Scientist: The target is a DUF2513 domain-containing protein from Listeria: MKINYDCIRDVLLSVRDQEEYGDLHSDFFTESLGDKYSFHELANAVSLILYEGLAVGDYPTGNMDGNYDYIIRFLTVSGDQFINSVKDDSVWSKAKEEVKNNPIQTLFSFAQIAVSFFR

The starting antibody Fv, numbered sequentially along each chain, is: VH: QVQLVQSGAEVKKPGSSVKVSCKASGYTFDDYEDSWVRQAPGQGLEYLGYIISFLGTINYNEKFKGRVTITADKSTSTAYMELSSLRSEDTAVYYCARHSNGKKNKPSSAVWGQGTMVTVSS VL: DVVMTQSPLSLPVTLGQPASISCRSSQSLLSSSGKQRLNWFQQRPGQSPRRLIYKASIRSSGVPDRFSGSGSGTDFTLKISRVEAEDVGVYYCMQGLQGPFTFGQGTKLEIK

Co-folded model of the target and the binder:
């Protein structure tokens, strides 16, 4: 599955907006973002966010029921810095277009590209 | 529609290995949880492990102590389960199952392969 | 390992009558996200298993509404409101909370 950068940003923004209310479980994301993204897209976004160290939580697990259970507890410093790099929609659009033409493998590299457009 | 077709029955000697294939049709492999379950003759179901390829996660039943390996080949849309150091108690029908979940307010679906009989005898 | 215990193990039922199968786990199946990680499977004679119920109470796609699941924590129930001839087979509960995932012993449903 290709990286859905819009999904990743929406998840991170949701975490920043809501993390003061405790751990954010998979149901929170499927209810709040499930109209825009499939459950697989959300689970993949969360996996990448956790793998890249942008948040702390529990990875999606399988259970032979086709629904994933995962948790995001809070953003790391790196996660907050990522959001700050990409929160401007103009910067976001430019960064996505650059990555479309020159694919990357990490969210950290995406943030570096976004910063290059920041003024 | 997804169909899972498994490889044919096998007769193996103790100490050897078996690799069961599970070929999916009609979709990309990366979007699903693939699970393996076995059933010894006249017995119940026993979980072996799962793979979620798009997340890069694998889970194995510790009972098998590294004898089980679950893999996938995107180019052929085929999942594999390999069981090594076979024993007579490994005689069973081996099933693959695929579980998907599409979108909000849509029930998840599941598809099972037809099963592969593996007989381990001297 | 989480032990799953089914009752009864053999269930003869008259056509058109209700059936009820109990499943108990050795520990709570409530996940950290508030989901009951309990599944029910049906295996008709000579066929592969199929999932009937997941998250304790949600029917899988294509499963008739005469099947229902309920329960929480350690105690779960599968009910068939009116048994049909096609319901003959073995029913398994399974916990999907803690690896290794484990099944109950199975309940063989037969028509009297």
């Amino acid at each position: 599955m290709k990286i859905n950068y819009d999904c990743i940003r929406d998840v991170l923004l949701s975490v920043r907006d809501q993390e003061e209310y405790g751990d954010l479980h998979s149901d929170f994301f499927t209810e709040s973002l499930g109209d825009k993204y499939s459950f697989h897209e959300l689970a993949n976004a969360v996996s990448l966010i956790l793998y890249e160290g942008l948040a702390v939580g529990d990875y999606p697990t399988g259970n032979m029921d086709g629904n994933y259970d995962y948790i995001i507890r809070f953003l790391t410093v790196s996660g907050d810095q990522f959001i700050n790099s990409v929160k401007d929609d103009s910067v976001w659009s430019k960064a996505k277009e650059e990555v479309k033409n020159n694919p990357i493998q990490t969210l950290f590299s995406f943030a570096q590209i976004a910063v290059s457009f920041f003024r | 529609q997804v169909q899972l077709v498994q490889s044919g029955a096998e007769v193996k000697k103790p100490g050897s290995s078996v690799k069961v294939s599970c070929k999916a049709s009609g979709y990309t492999f990366d979007d699903y949880e693939d699970s393996w379950v076995r059933q010894a003759p006249g017995q119940g179901l026993e979980y072996l492990g799962y793979i979620i390829s798009f997340l890069g996660t694998i889970n194995y039943n510790e009972k098998f102590k590294g004898r089980v390996t679950i893999t996938a080949d995107k180019s052929t849309s085929t999942a594999y389960m390999e069981l090594s150091s076979l024993r007579s108690e490994d005689t069973a029908v081996y099933y693959c199952a695929r579980h998907s979940n599409g979108k909000k307010n849509k029930p998840s679906s599941a598809v099972w392969g037809q099963g592969t009989m593996v007989t381990v005898s001297s | 390992d989480v032990v799953m215990t089914q009752s009864p193990l053999s269930l003869p039922v008259t056509l058109g009558q209700p059936a009820s199968i109990s499943c108990r786990s050795s520990q709570s199946l409530l996940s950290s996200s508030g989901k009951q990680r309990l599944n029910w499977f049906q295996q008709r004679p000579g066929q592969s298993p199929r999932r009937l119920i997941y998250k304790a109470s949600i029917r899988s796609s294509g499963v008739p509404d005469r099947f229902s699941g309920s329960g929480s924590g350690t105690d779960f129930t599968l009910k068939i409101s009116r048994v049909e001839a096609e319901d003959v087979g073995v029913y398994y509960c399974m916990q999907g909370l803690q690896g290794p995932f484990t099944f109950g012993q199975g309940t063989k449903l037969e028509i009297k």

Colleague: Every structure and binding outcome here is a prediction rather than a measurement.

Scientist: With H: and L: marking the antibody's heavy and light chains, and target residues unprefixed, what does H:Asp31Glu do?

Colleague: Predicted affinity is about the same, so aspartate stays. This CDR-H1 residue rests against His40 either way, and a new hydrogen bond from its backbone to His40 brings no clear benefit.

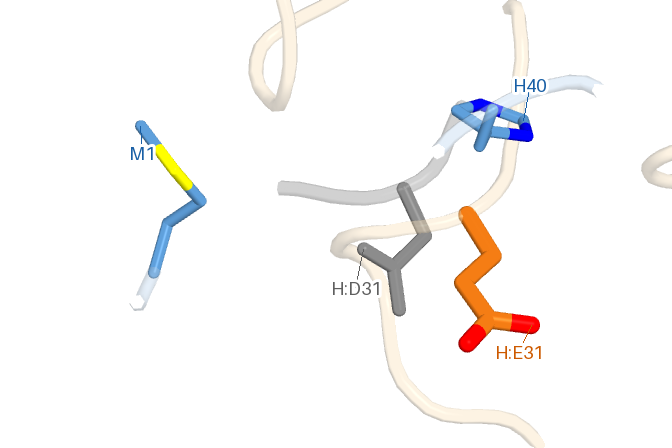
H:Asp31Glu near Met1 and His40, with the old side chain gray, the new one orange and target residues blue. Dashes in these pictures mark polar contacts in a single prediction; the text goes by what most predictions agree on, which may be fewer bonds.

Scientist: What about H:Glu33Val, in the same loop?

Colleague: It is predicted to weaken binding and is dropped. Glutamate lies against Gly62 and hydrogen-bonds to the backbone of Asn63 and Met64. Valine's side chain cannot make such bonds, which may explain the loss, though the variant cannot be placed reliably.

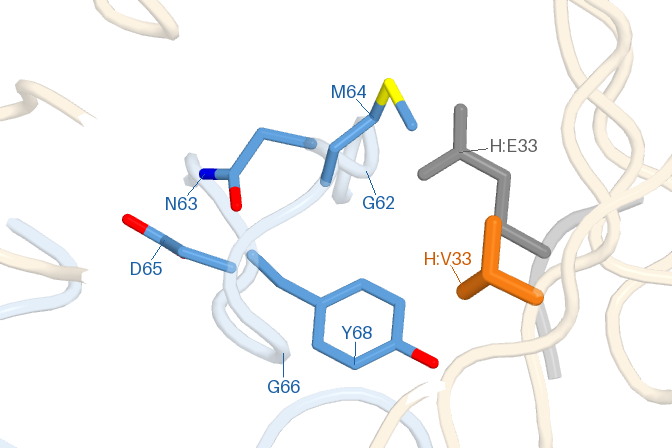
H:Glu33Val beside Gly62, Asn63 and Met64.

Scientist: How do H:Leu55Trp, H:Ser100Gly and L:Ser33His fare together?

Colleague: They come out behind in the prediction. Originally H:Leu55 touches Pro60, H:Ser100 grazes Gly66, and L:Ser33 meets His25 and hydrogen-bonds to Asp69. The new complex is too uncertain to interpret, and no single mutation can be blamed.

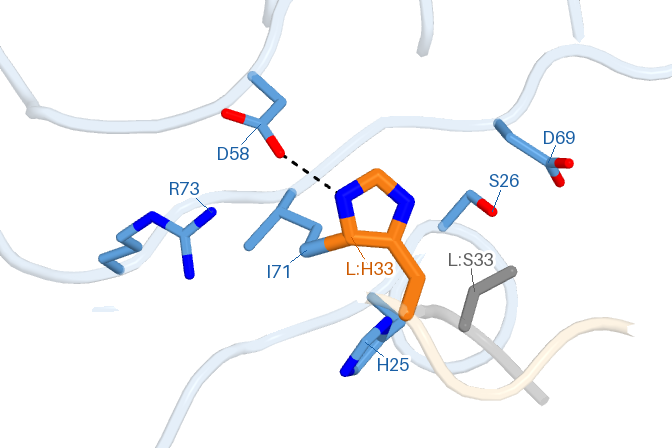
L:Ser33His near His25 and Asp69.

Scientist: And H:Glu33Thr?

Colleague: That is a predicted loss, with no dependable placement on the target. Threonine can hydrogen-bond, but like valine it is short, branched and uncharged. Engaging the backbone of Asn63 and Met64 may take glutamate's reach or charge.

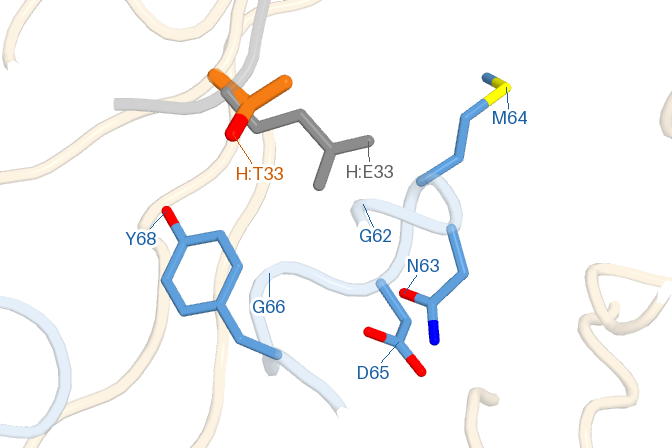
H:Glu33Thr laid onto the earlier design's pose, beside Gly62, Asn63 and Met64.

Scientist: What happens with H:His99Leu, in CDR-H3?

Colleague: It is predicted to strengthen binding and becomes the best design so far. Histidine touches Met64 and hydrogen-bonds to its backbone. Leucine gives up that bond but lies along Met64, Asp65 and Gly66, so broader nonpolar packing may matter more here. Nearby, H:Asn101 gains a hydrogen bond to Ser38, while H:Ser108 loses one to Asp65.

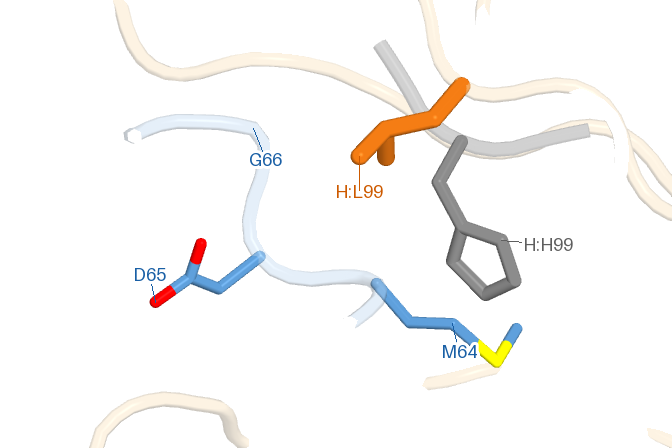
H:His99Leu with Met64, Asp65 and Gly66.

Scientist: On that design, what do H:Glu33Arg, H:Phe54Tyr and H:Gly102Asp do?

Colleague: Predicted affinity is far lower, and no trustworthy arrangement emerges. Beforehand, H:Glu33 only brushes the Met64 loop, H:Phe54 sits against His40, Asn44 and Tyr68, and H:Gly102 bonds backbone to backbone with Phe39. Reversing a charge or replacing a flexible glycine could be disruptive, but the trial cannot separate the three.

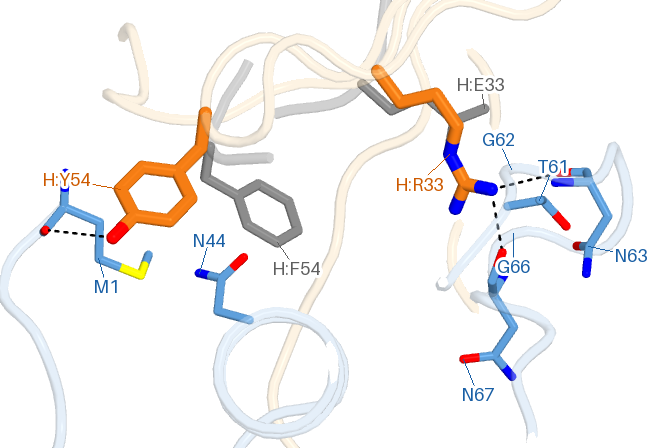
H:Phe54Tyr and H:Glu33Arg with Met1, Asn44, Gly62 and Asn63.

Scientist: How does H:Asp31Glu behave with H:Leu99 present?

Colleague: Here it comes out behind in the prediction. Aspartate's backbone hydrogen-bonds to His40 in this design, whereas glutamate only leans on it. That bond made no clear difference earlier, so it is a doubtful explanation. Neither background favors the longer side chain.

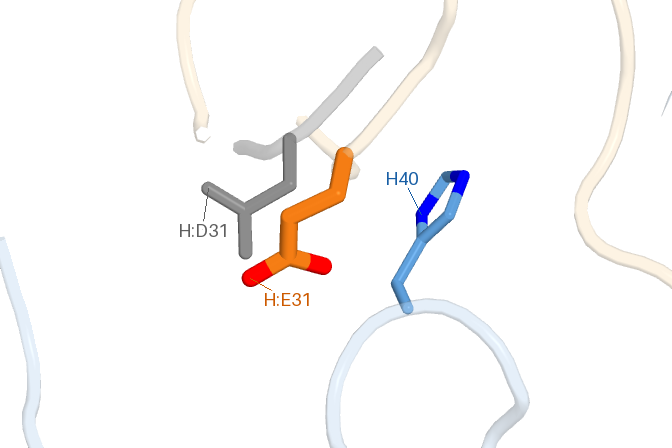
H:Asp31Glu beside His40.

Scientist: What about L:Gly99His, in CDR-L3?

Colleague: Predicted binding is essentially unchanged, and the mutation is not kept. Glycine has no consistent target contact, while histidine reaches the backbone of Gly62 with a hydrogen bond. That bond may only repay the cost of shedding water.

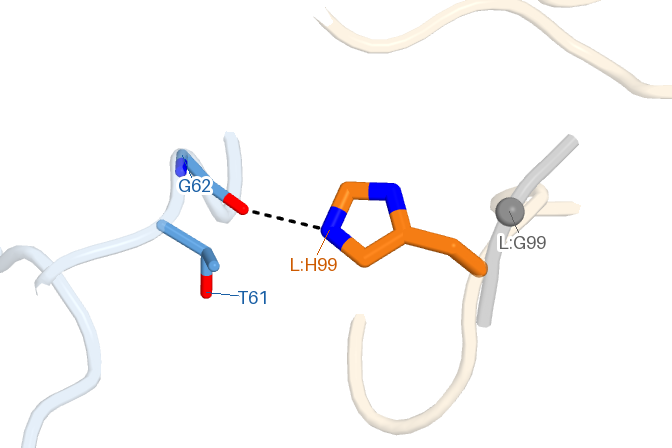
L:Gly99His near Thr61 and Gly62.

Scientist: Back in CDR-H3, what does H:Asn101Asp do?

Colleague: It gives a predicted gain and is carried forward. Asparagine touches His40 and hydrogen-bonds to its backbone and to Ser38. Aspartate keeps all this and adds a bond to the Phe39 backbone. These residues lie at the start of a helix, where exposed backbone NH groups probably suit a negative carboxylate.

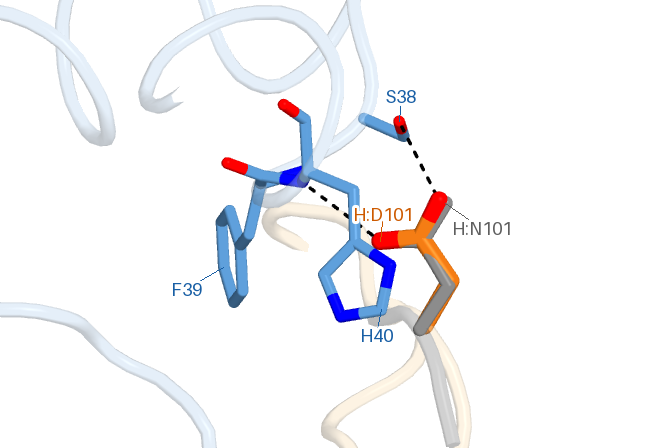
H:Asn101Asp with Ser38, Phe39 and His40.

Scientist: What comes of H:Phe54Tyr, H:Gly102Phe and H:Lys103Trp?

Colleague: Together they are predicted to weaken binding. H:Phe102 keeps the backbone bond to Phe39 and adds packing against Phe39, His40 and Gly66, while H:Trp103 extends lysine's Ser38 contact to Lys36 and Tyr37. However, H:Tyr54 loses His40 and Tyr68, and H:Asp101 loses its bond to Phe39. The added bulk may displace more useful contacts.

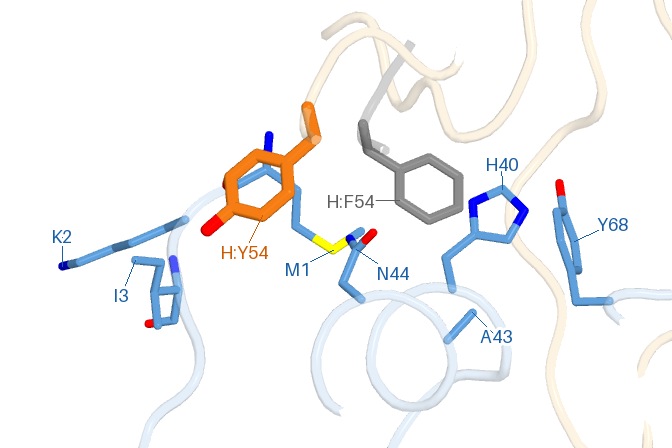
H:Phe54Tyr among Met1, His40, Asn44 and Tyr68.

Scientist: And H:Asp101Gln, H:Lys103Asp and H:Ser109Lys, all in CDR-H3?

Colleague: Predicted affinity is lower than for the best design so far. Glutamine abandons aspartate's bonds at the helix start for the backbone of Gly66, Asn67 and Tyr68. H:Asp103 loses lysine's contact with Ser38, and neither residue at H:109 steadily meets the target. The H:Gly102 bond to Phe39 and the H:Lys104 salt bridge to Glu31 also disappear, suggesting that the loop shifts.

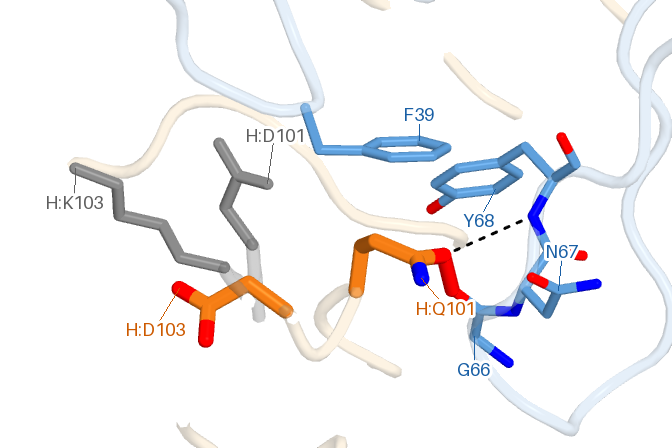
H:Asp101Gln and H:Lys103Asp near Phe39, Gly66, Asn67 and Tyr68, with the old binder laid onto the new pose.

Scientist: What does H:Thr57Arg do in CDR-H2?

Colleague: It comes out about level in the prediction, so threonine stays. Threonine makes no lasting contact, whereas the longer arginine reaches Tyr59, a touch that seems to add little.

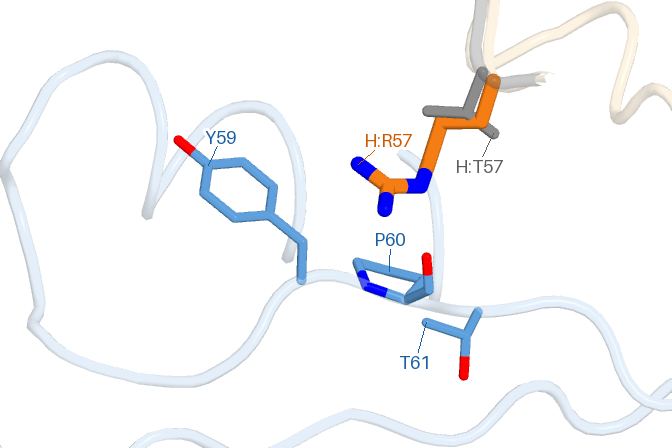
H:Thr57Arg near Tyr59, Pro60 and Thr61.

Scientist: How about H:Leu99Phe, L:Ser33Asn and L:Gly99His?

Colleague: This set comes out ahead in the prediction and becomes the best design so far. H:Phe99 covers Met64 and Asp65, where leucine by now touches only Met64. In CDR-L1, L:Asn33 stays against His25 but hydrogen-bonds to Asp27 instead of Asp69. L:His99 again bonds to the Gly62 backbone. Elsewhere, H:Glu33 gains a bond to the Gly66 backbone, and the Asp65 salt bridge passes from L:Arg37 to L:Arg51. L:Gly99His alone was neutral in an earlier design, but each mutation's share here is unknown.

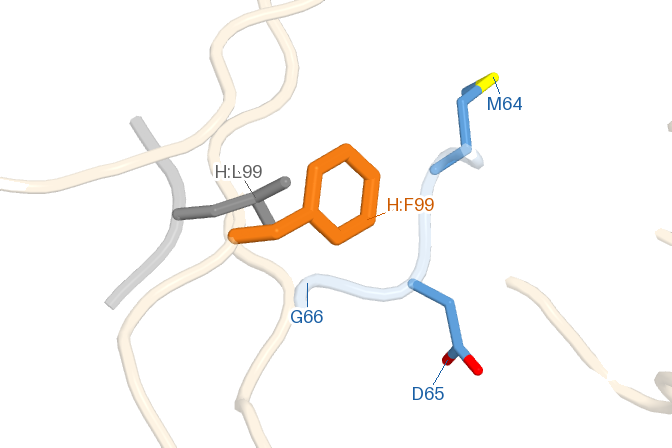
H:Leu99Phe with Met64, Asp65 and Gly66.

Scientist: From there, what do H:Lys104Val, H:Asn105Leu and L:Lys55Arg do?

Colleague: They bring a large predicted loss. H:Lys104 forms salt bridges with Glu31 and Asp35 and hydrogen-bonds to the backbone of Glu31 and Gly34, while valine holds none of these. H:105 only skims Asp35 either way. In CDR-L2, L:Arg55 trades lysine's faint Asp27 contact for a salt bridge to Asp65 and a hydrogen bond to Asn67. Losing the positive charge at the acidic Glu31 and Asp35 patch is the likeliest cause, though it is not isolated.

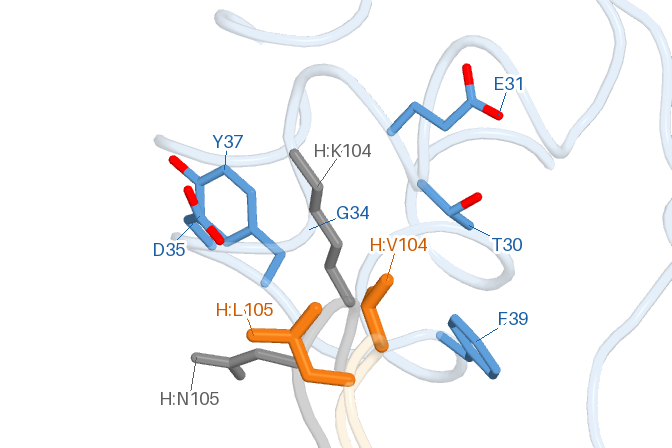
H:Lys104Val and H:Asn105Leu near Glu31, Gly34 and Asp35.

Scientist: What happens with H:Asp101Asn?

Colleague: Predicted affinity is lower, so aspartate stays. Asparagine hydrogen-bonds to the same Ser38, Phe39 and His40, so the local contacts do not explain the drop, though H:Glu33 and H:Lys104 lose some contacts elsewhere. Aspartate leads in both directions of this swap, which suggests that its charge matters.

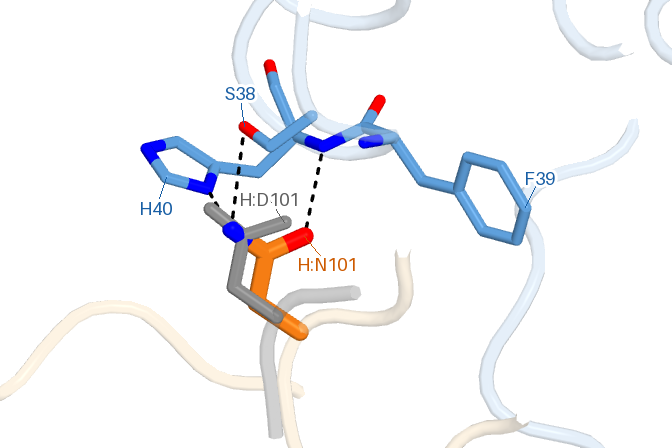
H:Asp101Asn with Ser38, Phe39 and His40.

Scientist: Which design is best overall?

Colleague: The one carrying H:His99Phe, H:Asn101Asp, L:Ser33Asn and L:Gly99His, which has a confidently modelled interface and comes out far ahead of the start in the prediction: VH: QVQLVQSGAEVKKPGSSVKVSCKASGYTFDDYEDSWVRQAPGQGLEYLGYIISFLGTINYNEKFKGRVTITADKSTSTAYMELSSLRSEDTAVYYCARFSDGKKNKPSSAVWGQGTMVTVSS VL: DVVMTQSPLSLPVTLGQPASISCRSSQSLLSSNGKQRLNWFQQRPGQSPRRLIYKASIRSSGVPDRFSGSGSGTDFTLKISRVEAEDVGVYYCMQGLQHPFTFGQGTKLEIK

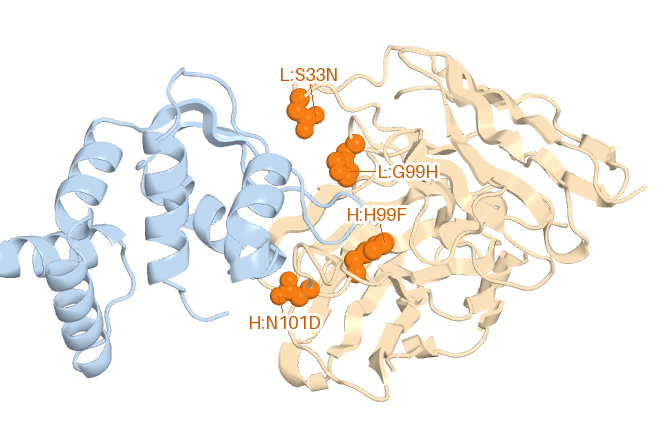
The final complex, with the target pale blue, the binder pale orange and side chains that differ from the start as orange spheres.

Scientist: What does this target want from a binder?

Colleague: The predictions favor a CDR-H3 with a hydrophobic side chain at H:99 against Met64, aspartate at H:101 facing Ser38 through His40, and probably lysine at H:104 pairing with Glu31 and Asp35. They also favor glutamate at H:33 for the backbone of the Met64 loop. With less direct evidence, they support keeping H:Phe54 against His40 and Tyr68, H:Gly102 beside Phe39, and the polar L:Asn33 and L:His99 alongside H:Phe99.

They argue against short, uncharged side chains at H:33, a neutral amide at H:101 and, from combined mutations only, crowding H:102 and H:103 with aromatics or removing the charge at H:104. An added contact is no guarantee of a predicted gain, especially when existing ones are lost in exchange.